Side-chain changes in a nanobody against a LIM domain protein

The nanobody covered a mixed surface on a LIM zinc-binding domain-containing protein from Tylenchina: a loop near the N-terminus, a hydrophobic patch from the middle of the chain, and a C-terminal helix bearing methionines and arginines.

Target sequence: MHIPGNNPPLCDICSEPVDFTEPKVKIQKQIIHKECFKCIICDEQLEIGCCAMDHGLCRYFGPMWFCQVHMGLGSGEKYALMKQRMQEMRQK

Starting nanobody: QVQLQESGGGLVQAGGSLRLSCAASGTTENIHIMGWYRQAPGKERELVASITRRGVTEYADSVKGRFTISRDNAKNTVYLQMNSLKPEDTAVYYCAVSEFRYRGAFEEAAYWGQGTQVTVSS

Folding the sequences together gives this model.
Amino acid sequence: MHIPGNNPPLCDICSEPVDFTEPKVKIQKQIIHKECFKCIICDEQLEIGCCAMDHGLCRYFGPMWFCQVHMGLGSGEKYALMKQRMQEMRQK
Amino acid sequence: QVQLQESGGGLVQAGGSLRLSCAASGTTENIHIMGWYRQAPGKERELVASITRRGVTEYADSVKGRFTISRDNAKNTVYLQMNSLKPEDTAVYYCAVSEFRYRGAFEEAAYWGQGTQVTVSS
Repeated sequence: MHIPGNNPPLCDICSEPVDFTEPKVKIQKQIIHKECFKCIICDEQLEIGCCAMDHGLCRYFGPMWFCQVHMGLGSGEKYALMKQRMQEMRQK
Repeated sequence: QVQLQESGGGLVQAGGSLRLSCAASGTTENIHIMGWYRQAPGKERELVASITRRGVTEYADSVKGRFTISRDNAKNTVYLQMNSLKPEDTAVYYCAVSEFRYRGAFEEAAYWGQGTQVTVSS
């Protein structure tokens, strides 16, 4: 058996290939690198059953996942905190 | 901090070609997504093309088959080859790069170039 020539699935977060040797999460028809399965606000590593998407934000931005602390916030506050994190990353 | 240097815009006849380039400098080892947006007068800015570090591309439907995005990771440079240009392609083209791994949030997370005018005359 060989795998050359296969088109590996793309991570639904980062759009890079998910190689068969890489840790991955399969959830709600998404395939996500384990390393990418993190809260978009605080970067906490996520586990199935302890996280949620925001349906409204995912409609505009595609899949994004929130930890138990952040998943209960309104969509506007989630968006504001996401943007704050992006600003902080640019400032390093 | 990331700084962007765009080049390659200008005036061209319909059917012609241009090649845009954008070089990123500064703290570039974390750049994940690079791409191009454009904005024509009176219109919203729109994605033209983007490319991940490993070369996964995305194109606006209006440019598929005519435009090709590529990147040189060693030079931290992204290119847009624009062929078969139409007057409808006239716009300011902006280079964008992002350190944020979420492709869906590329526009929100990006550093932006100053823009370069592309004008396609009929």

Residues are numbered sequentially along each chain, not by an antibody scheme. At the start, the binder's CDR1 and CDR2 met the target loop around E16, while CDR3 reached from target I13 across I40 and F61 to M86 and R90. All structures and outcomes here were computed from models of the interface, not measured. Each design was made from the template, meaning the best design so far, and compared with it.

1. The first design carried T27V/A105V. Binder T27, in CDR1, only grazed target K92, and A105, in CDR3, hardly reached target F61 and M86. Predicted affinity rose, and this design became the template. V105 rested against target F61, M82 and M86, whereas V27 made no lasting contact and binder Y102 lost touch with target M64. The larger valine at 105 probably filled hydrophobic space that alanine had left open, although neither change was tested alone.

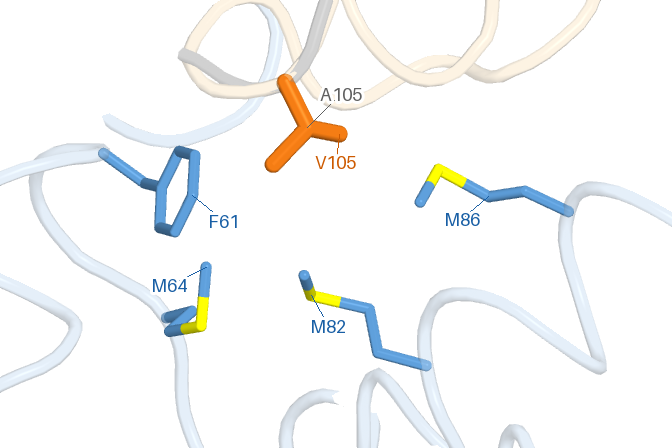
A105V beside target F61, M82 and M86, with the old side chain in gray, the new one in orange and target residues in blue. Dashes in these pictures mark polar contacts in a single prediction; a bond that most other predictions lack is treated as absent in the text.

2. R101S/Y111S altered two CDR3 positions. R101 lay at the fringe of target I13, C14, E35 and C36, while Y111 leaned on target R90 and hydrogen-bonded to its backbone. The result was a large predicted loss. No reliable binding pose emerged, so the contacts could not show which serine was responsible.

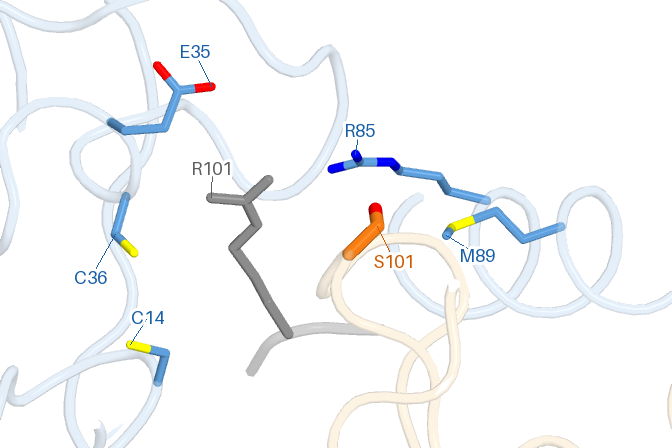
R101S overlaid on the template's pose, near target C14, E35 and C36.

3. Next came Y102W/R103V, in the middle of CDR3. Y102 touched target I13 and I40 and hydrogen-bonded to the K38 backbone; R103 lay against target S15 and paired backbone to backbone with I13. The pair was predicted to boost binding, and both changes joined the template. W102 gave up the hydrogen bond but spread over target I13, K38, C39, I40 and M64. V103 kept the arginine's contacts and added target C14, which binder H32 now also packed against. Binder R101 engaged target C36 and the E35 backbone. The broad indole ring may have covered the patch better, though the β-branched valine could also have helped by steadying the backbone pairing.

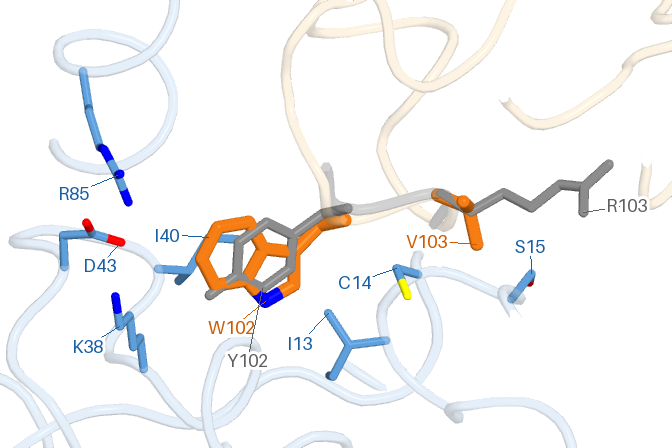
Y102W/R103V with target I13, C14, S15, K38 and I40.

4. W102F/A110W replaced that newly placed tryptophan and a CDR3 alanine that skimmed target R90. Predicted affinity fell sharply. F102 reached only target I13 and I40, and W110 still scarcely met R90. Binder R101 lost its hold on target C36 and the E35 backbone, while binder F106 picked up target F61 and Y79. The smaller ring at 102 was a plausible cause, with the added bulk at 110 offering little in return.

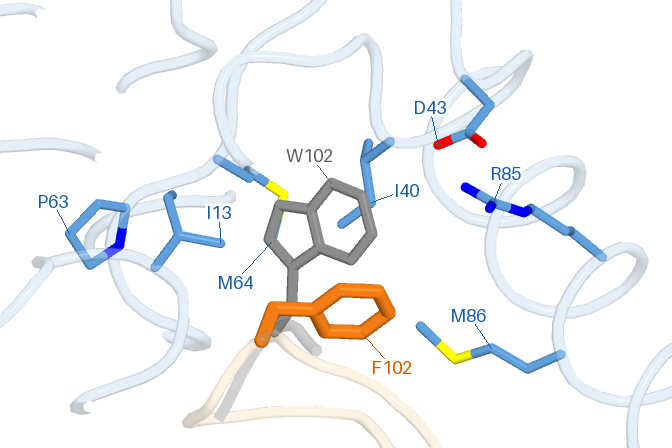
W102F among target I13, I40, P63 and M64.

5. R101P/W102F combined the same replacement on the target's I13/I40 patch with a change next door. In the template, R101 lay along target I13, E35 and C36 and formed a salt bridge with E35, despite the like charge of K38 nearby. A large predicted loss followed. P101 merely brushed target I13 and C14, and F102 again covered just I13 and I40. Losing the salt bridge and shrinking the ring probably both contributed.

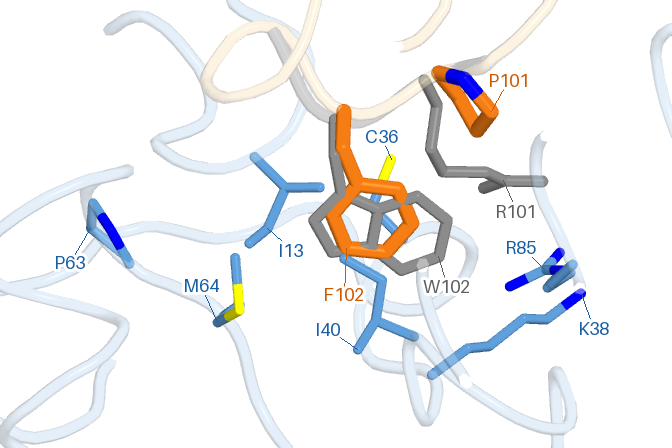
R101P/W102F with target I13, C36, K38, I40 and M64.

6. F100W/E108P changed CDR3 residues facing the target's C-terminal helix. F100 nestled among target I40, R85, M86 and M89; E108 touched target F61 and M86 and used its backbone to hydrogen-bond to R90. This design was predicted to diminish binding greatly, and it could not be placed on the target with confidence. Tryptophan may have been too bulky, or proline may have bent the loop, but no contacts were available to tell.

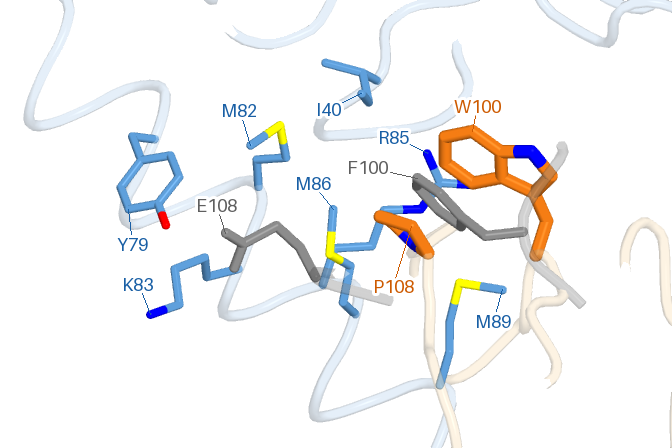
F100W/E108P overlaid on the template's pose, with target I40, R85, M86 and M89.

7. V56T/Y111K replaced a CDR2 valine that touched target L10 and the tyrosine that held target R90. Predicted affinity stayed about level, and the template was kept. T56 turned to target S15 and hydrogen-bonded to its backbone, while K111 made only glancing contact with R90. The new bond may have offset the lost one, or both changes may have mattered little.

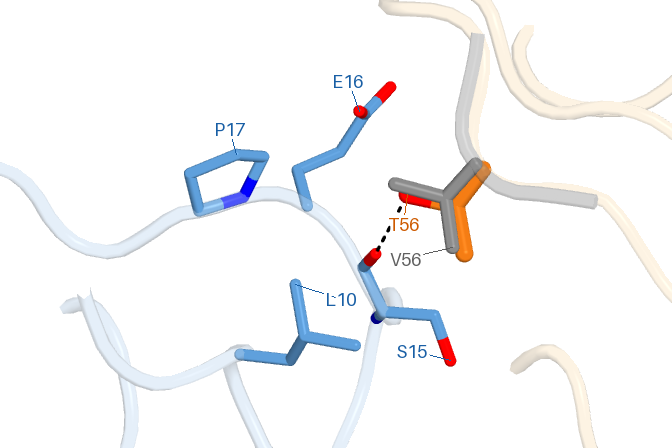
V56T near target L10, S15, E16 and P17.

8. W102V/V103N exchanged the tryptophan spanning target I13, I40 and M64 and the valine lying along target C14 and S15. Predicted affinity dropped steeply, and the model gave no dependable pose. Valine was probably too short to replace the indole, and asparagine put a polar group beside it, though neither explanation could be checked against contacts.

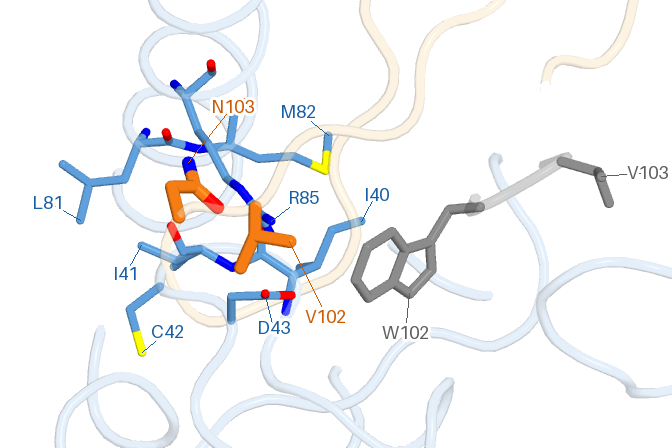
W102V/V103N overlaid on the template's pose, near target I40, D43, M82 and R85.

9. T52Y/Y111Q changed the CDR2 threonine that hydrogen-bonded to target E16, along with the tyrosine on target R90. The predicted loss was large. Q111 preserved both the packing and the hydrogen bond to R90. Y52, however, lay against target S15 without bonding to E16, and binder H32 also lost contact with E16. This pointed to position 52, where a long aromatic side chain probably could not put its hydroxyl where threonine had.

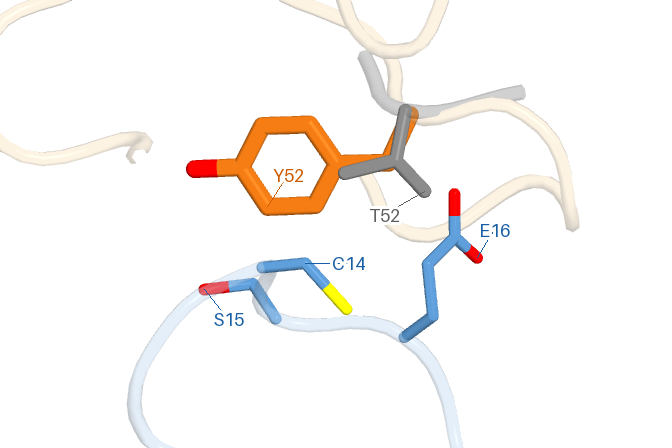
T52Y beside target C14, S15 and E16.

10. R101F/A110Q swapped the arginine paired with target E35 and the alanine at the edge of target R90. Binding was predicted to weaken severely, with no trustworthy pose to inspect. Phenylalanine cannot form a salt bridge, which offered one likely reason, but a cost from Q110 could not be excluded.

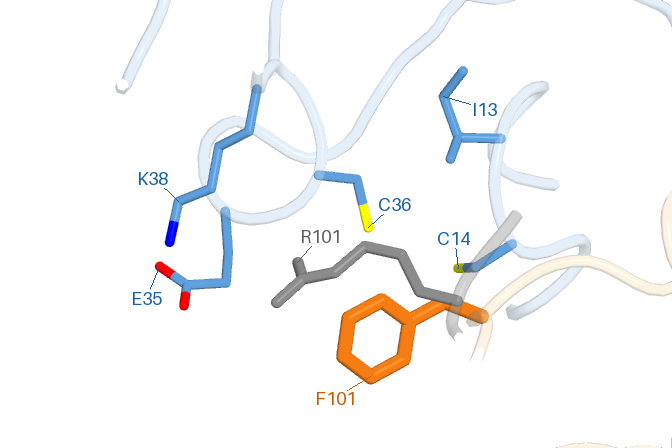
R101F overlaid on the template's pose, with target I13, E35, C36 and K38.

11. In R54K/E108M, the CDR2 arginine had lain across target E16 and P17, with its backbone bonded to E16, and the glutamate had contacted target F61, M86 and R90. Predicted affinity was essentially unchanged, so neither change was carried forward. K54 let go of target P17, while M108 added target Y79 and K83. Both backbone hydrogen bonds survived, which may explain why these flexible replacements were tolerated.

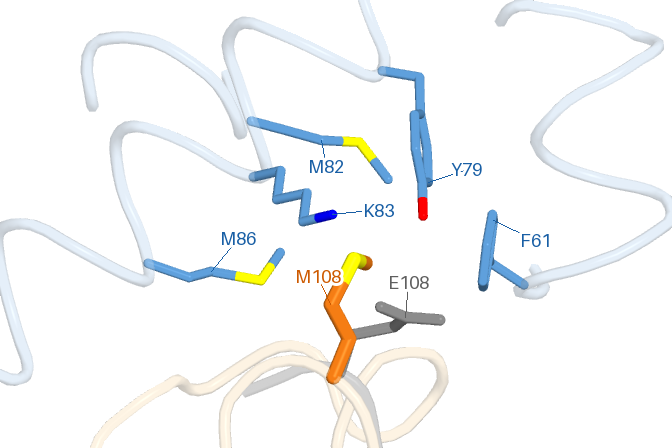
E108M with target F61, Y79, K83 and M86.

12. R54D/Y111K revisited the arginine over target E16 and P17 and the tyrosine against target R90. Predicted affinity fell. D54 kept its backbone bond but lost target P17 and brought a negative charge close to E16. K111 this time retained the tyrosine's contacts. Since lysine at 111 had also appeared in a neutral design, repulsion between binder D54 and target E16 seemed the likelier cause.

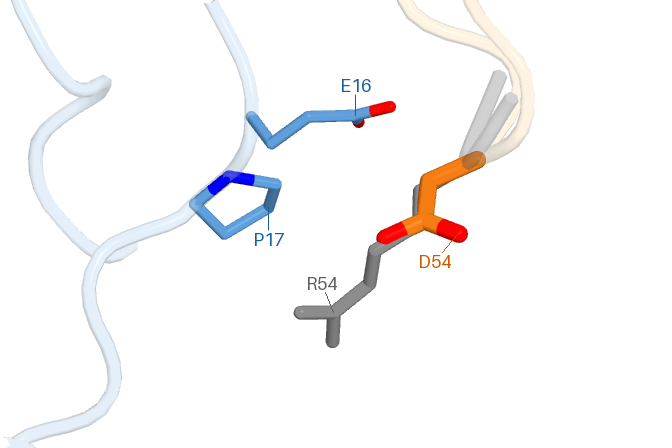
R54D next to target E16 and P17.

13. A109Q/A110W enlarged adjacent CDR3 alanines. A109 sat against target M86 with its backbone bonded to R90, which A110 only just reached. The design showed a large predicted loss, and its position on the target was uncertain. Crowding against the helix was possible, but no contacts could confirm it.

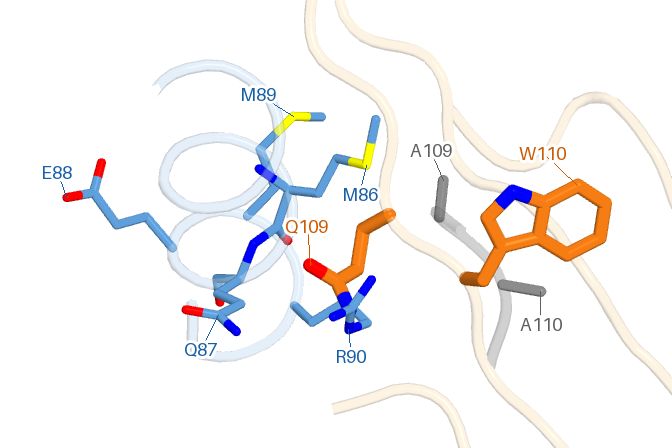
A109Q/A110W overlaid on the template's pose, along target M86, M89 and R90.

14. V56L/F100L put leucines in place of the valine on target L10 and the phenylalanine among target I40, R85, M86 and M89. Predicted affinity fell far below the template's. L56 added target S15, but L100 lost I40 and R85, and binder H32 came away from target C14 and E16. Leucine apparently could not bridge the patch and the helix as the phenyl ring had, although L56 may have shared the blame.

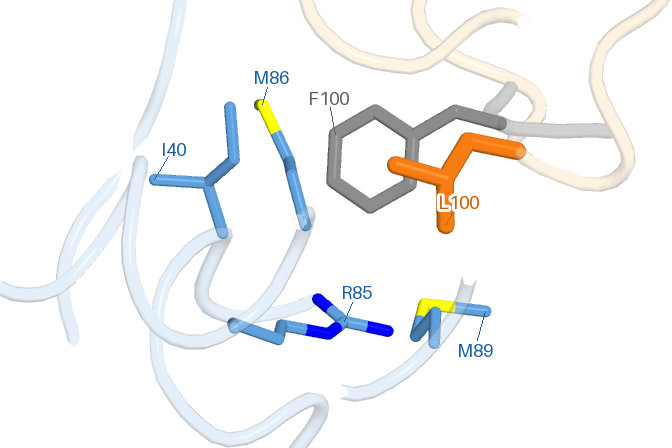
F100L among target I40, R85, M86 and M89.

15. F100Y/R101G changed that bridging phenylalanine together with the arginine bound to target E35. The pair brought a heavy predicted loss. Y100 gained a hydrogen bond to target R85 but left I40, and G101 hardly met the target. Binder H32 again released target C14 and E16. The new bond probably could not repay the lost hydrophobic contact and salt bridge.

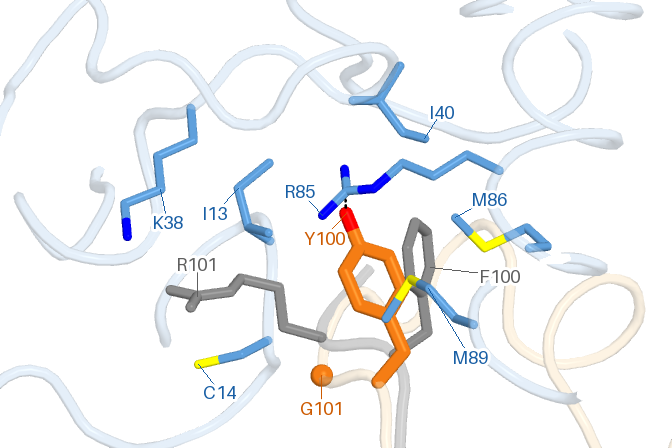
F100Y/R101G with target I13, I40, R85, M86 and M89.

16. W102M/A109E replaced the tryptophan covering target I13, K38, C39, I40 and M64 and the alanine against target M86 and R90. These changes were predicted to diminish binding substantially. E109 kept the alanine's contacts, and binder E108 gained a salt bridge to target K83. However, M102 missed target K38 and C39, and binder R101 lost target C36 and the E35 backbone. A slim hydrophobic chain seemed a poor substitute for a broad ring, though its effect was not isolated.

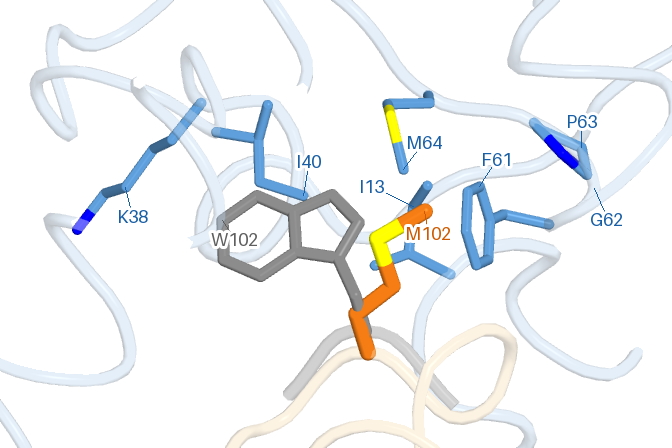
W102M near target I13, K38, I40 and M64.

17. R54Y/Y111W altered the arginine on target E16 and P17 and the tyrosine bonded to the backbone of target R90. Predicted affinity fell by a wide margin. Y54 kept only its backbone bond, and W111 touched R90 without hydrogen-bonding to it. Binder H32, F100 and R101 also shed contacts, suggesting that the bulky rings had unsettled the wider interface.

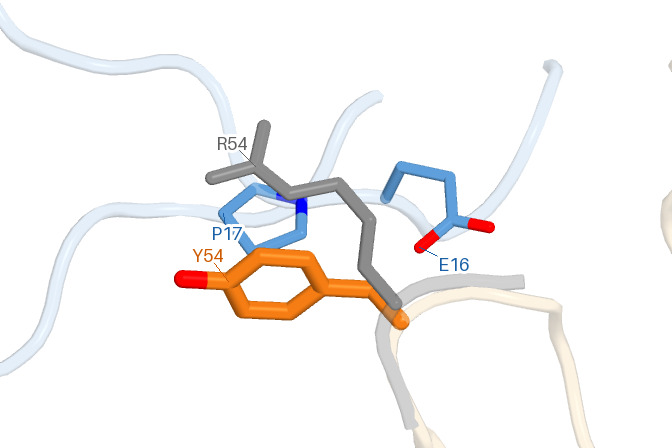
R54Y beside target E16 and P17.

The best design overall was design 3, which carried T27V/Y102W/R103V/A105V. It had a confidently modelled interface and a large predicted gain in affinity over the starting nanobody.

Final nanobody: QVQLQESGGGLVQAGGSLRLSCAASGVTENIHIMGWYRQAPGKERELVASITRRGVTEYADSVKGRFTISRDNAKNTVYLQMNSLKPEDTAVYYCAVSEFRWVGVFEEAAYWGQGTQVTVSS

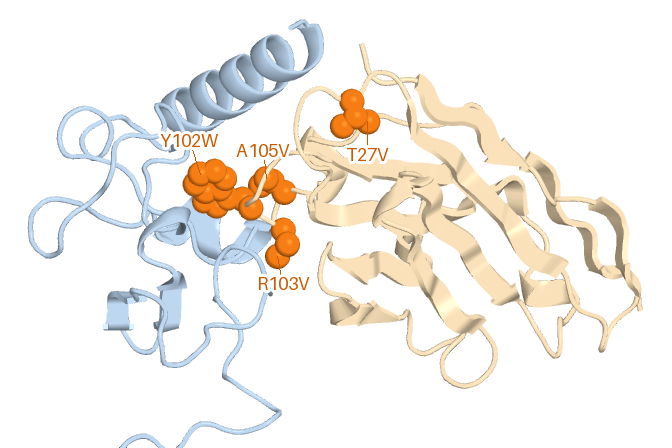
The final complex, with the target in pale blue, the binder in pale orange and the side chains that differ from the start as orange spheres.

For this target, the predictions favored a CDR3 with closely fitted hydrophobic side chains: phenylalanine at 100 between target I40 and the helix, tryptophan at 102 across target I13, I40 and M64, and valines at 103 and 105, against the N-terminal loop and target F61 and M86 respectively. They also favored polar partners for the target's glutamates, with binder R101 at E35, and a small hydrogen-bonding T52 and a flexible, positive residue at 54 around E16. Binder positions 56, 108 and 111 accepted some substitutions without predicted gain. Because changes came in pairs, these assignments remain inferences. The predictions argued against shrinking 102, replacing F100 or R101, placing an acid at 54 or proline at 108, and adding bulk at 52, 109 or 110.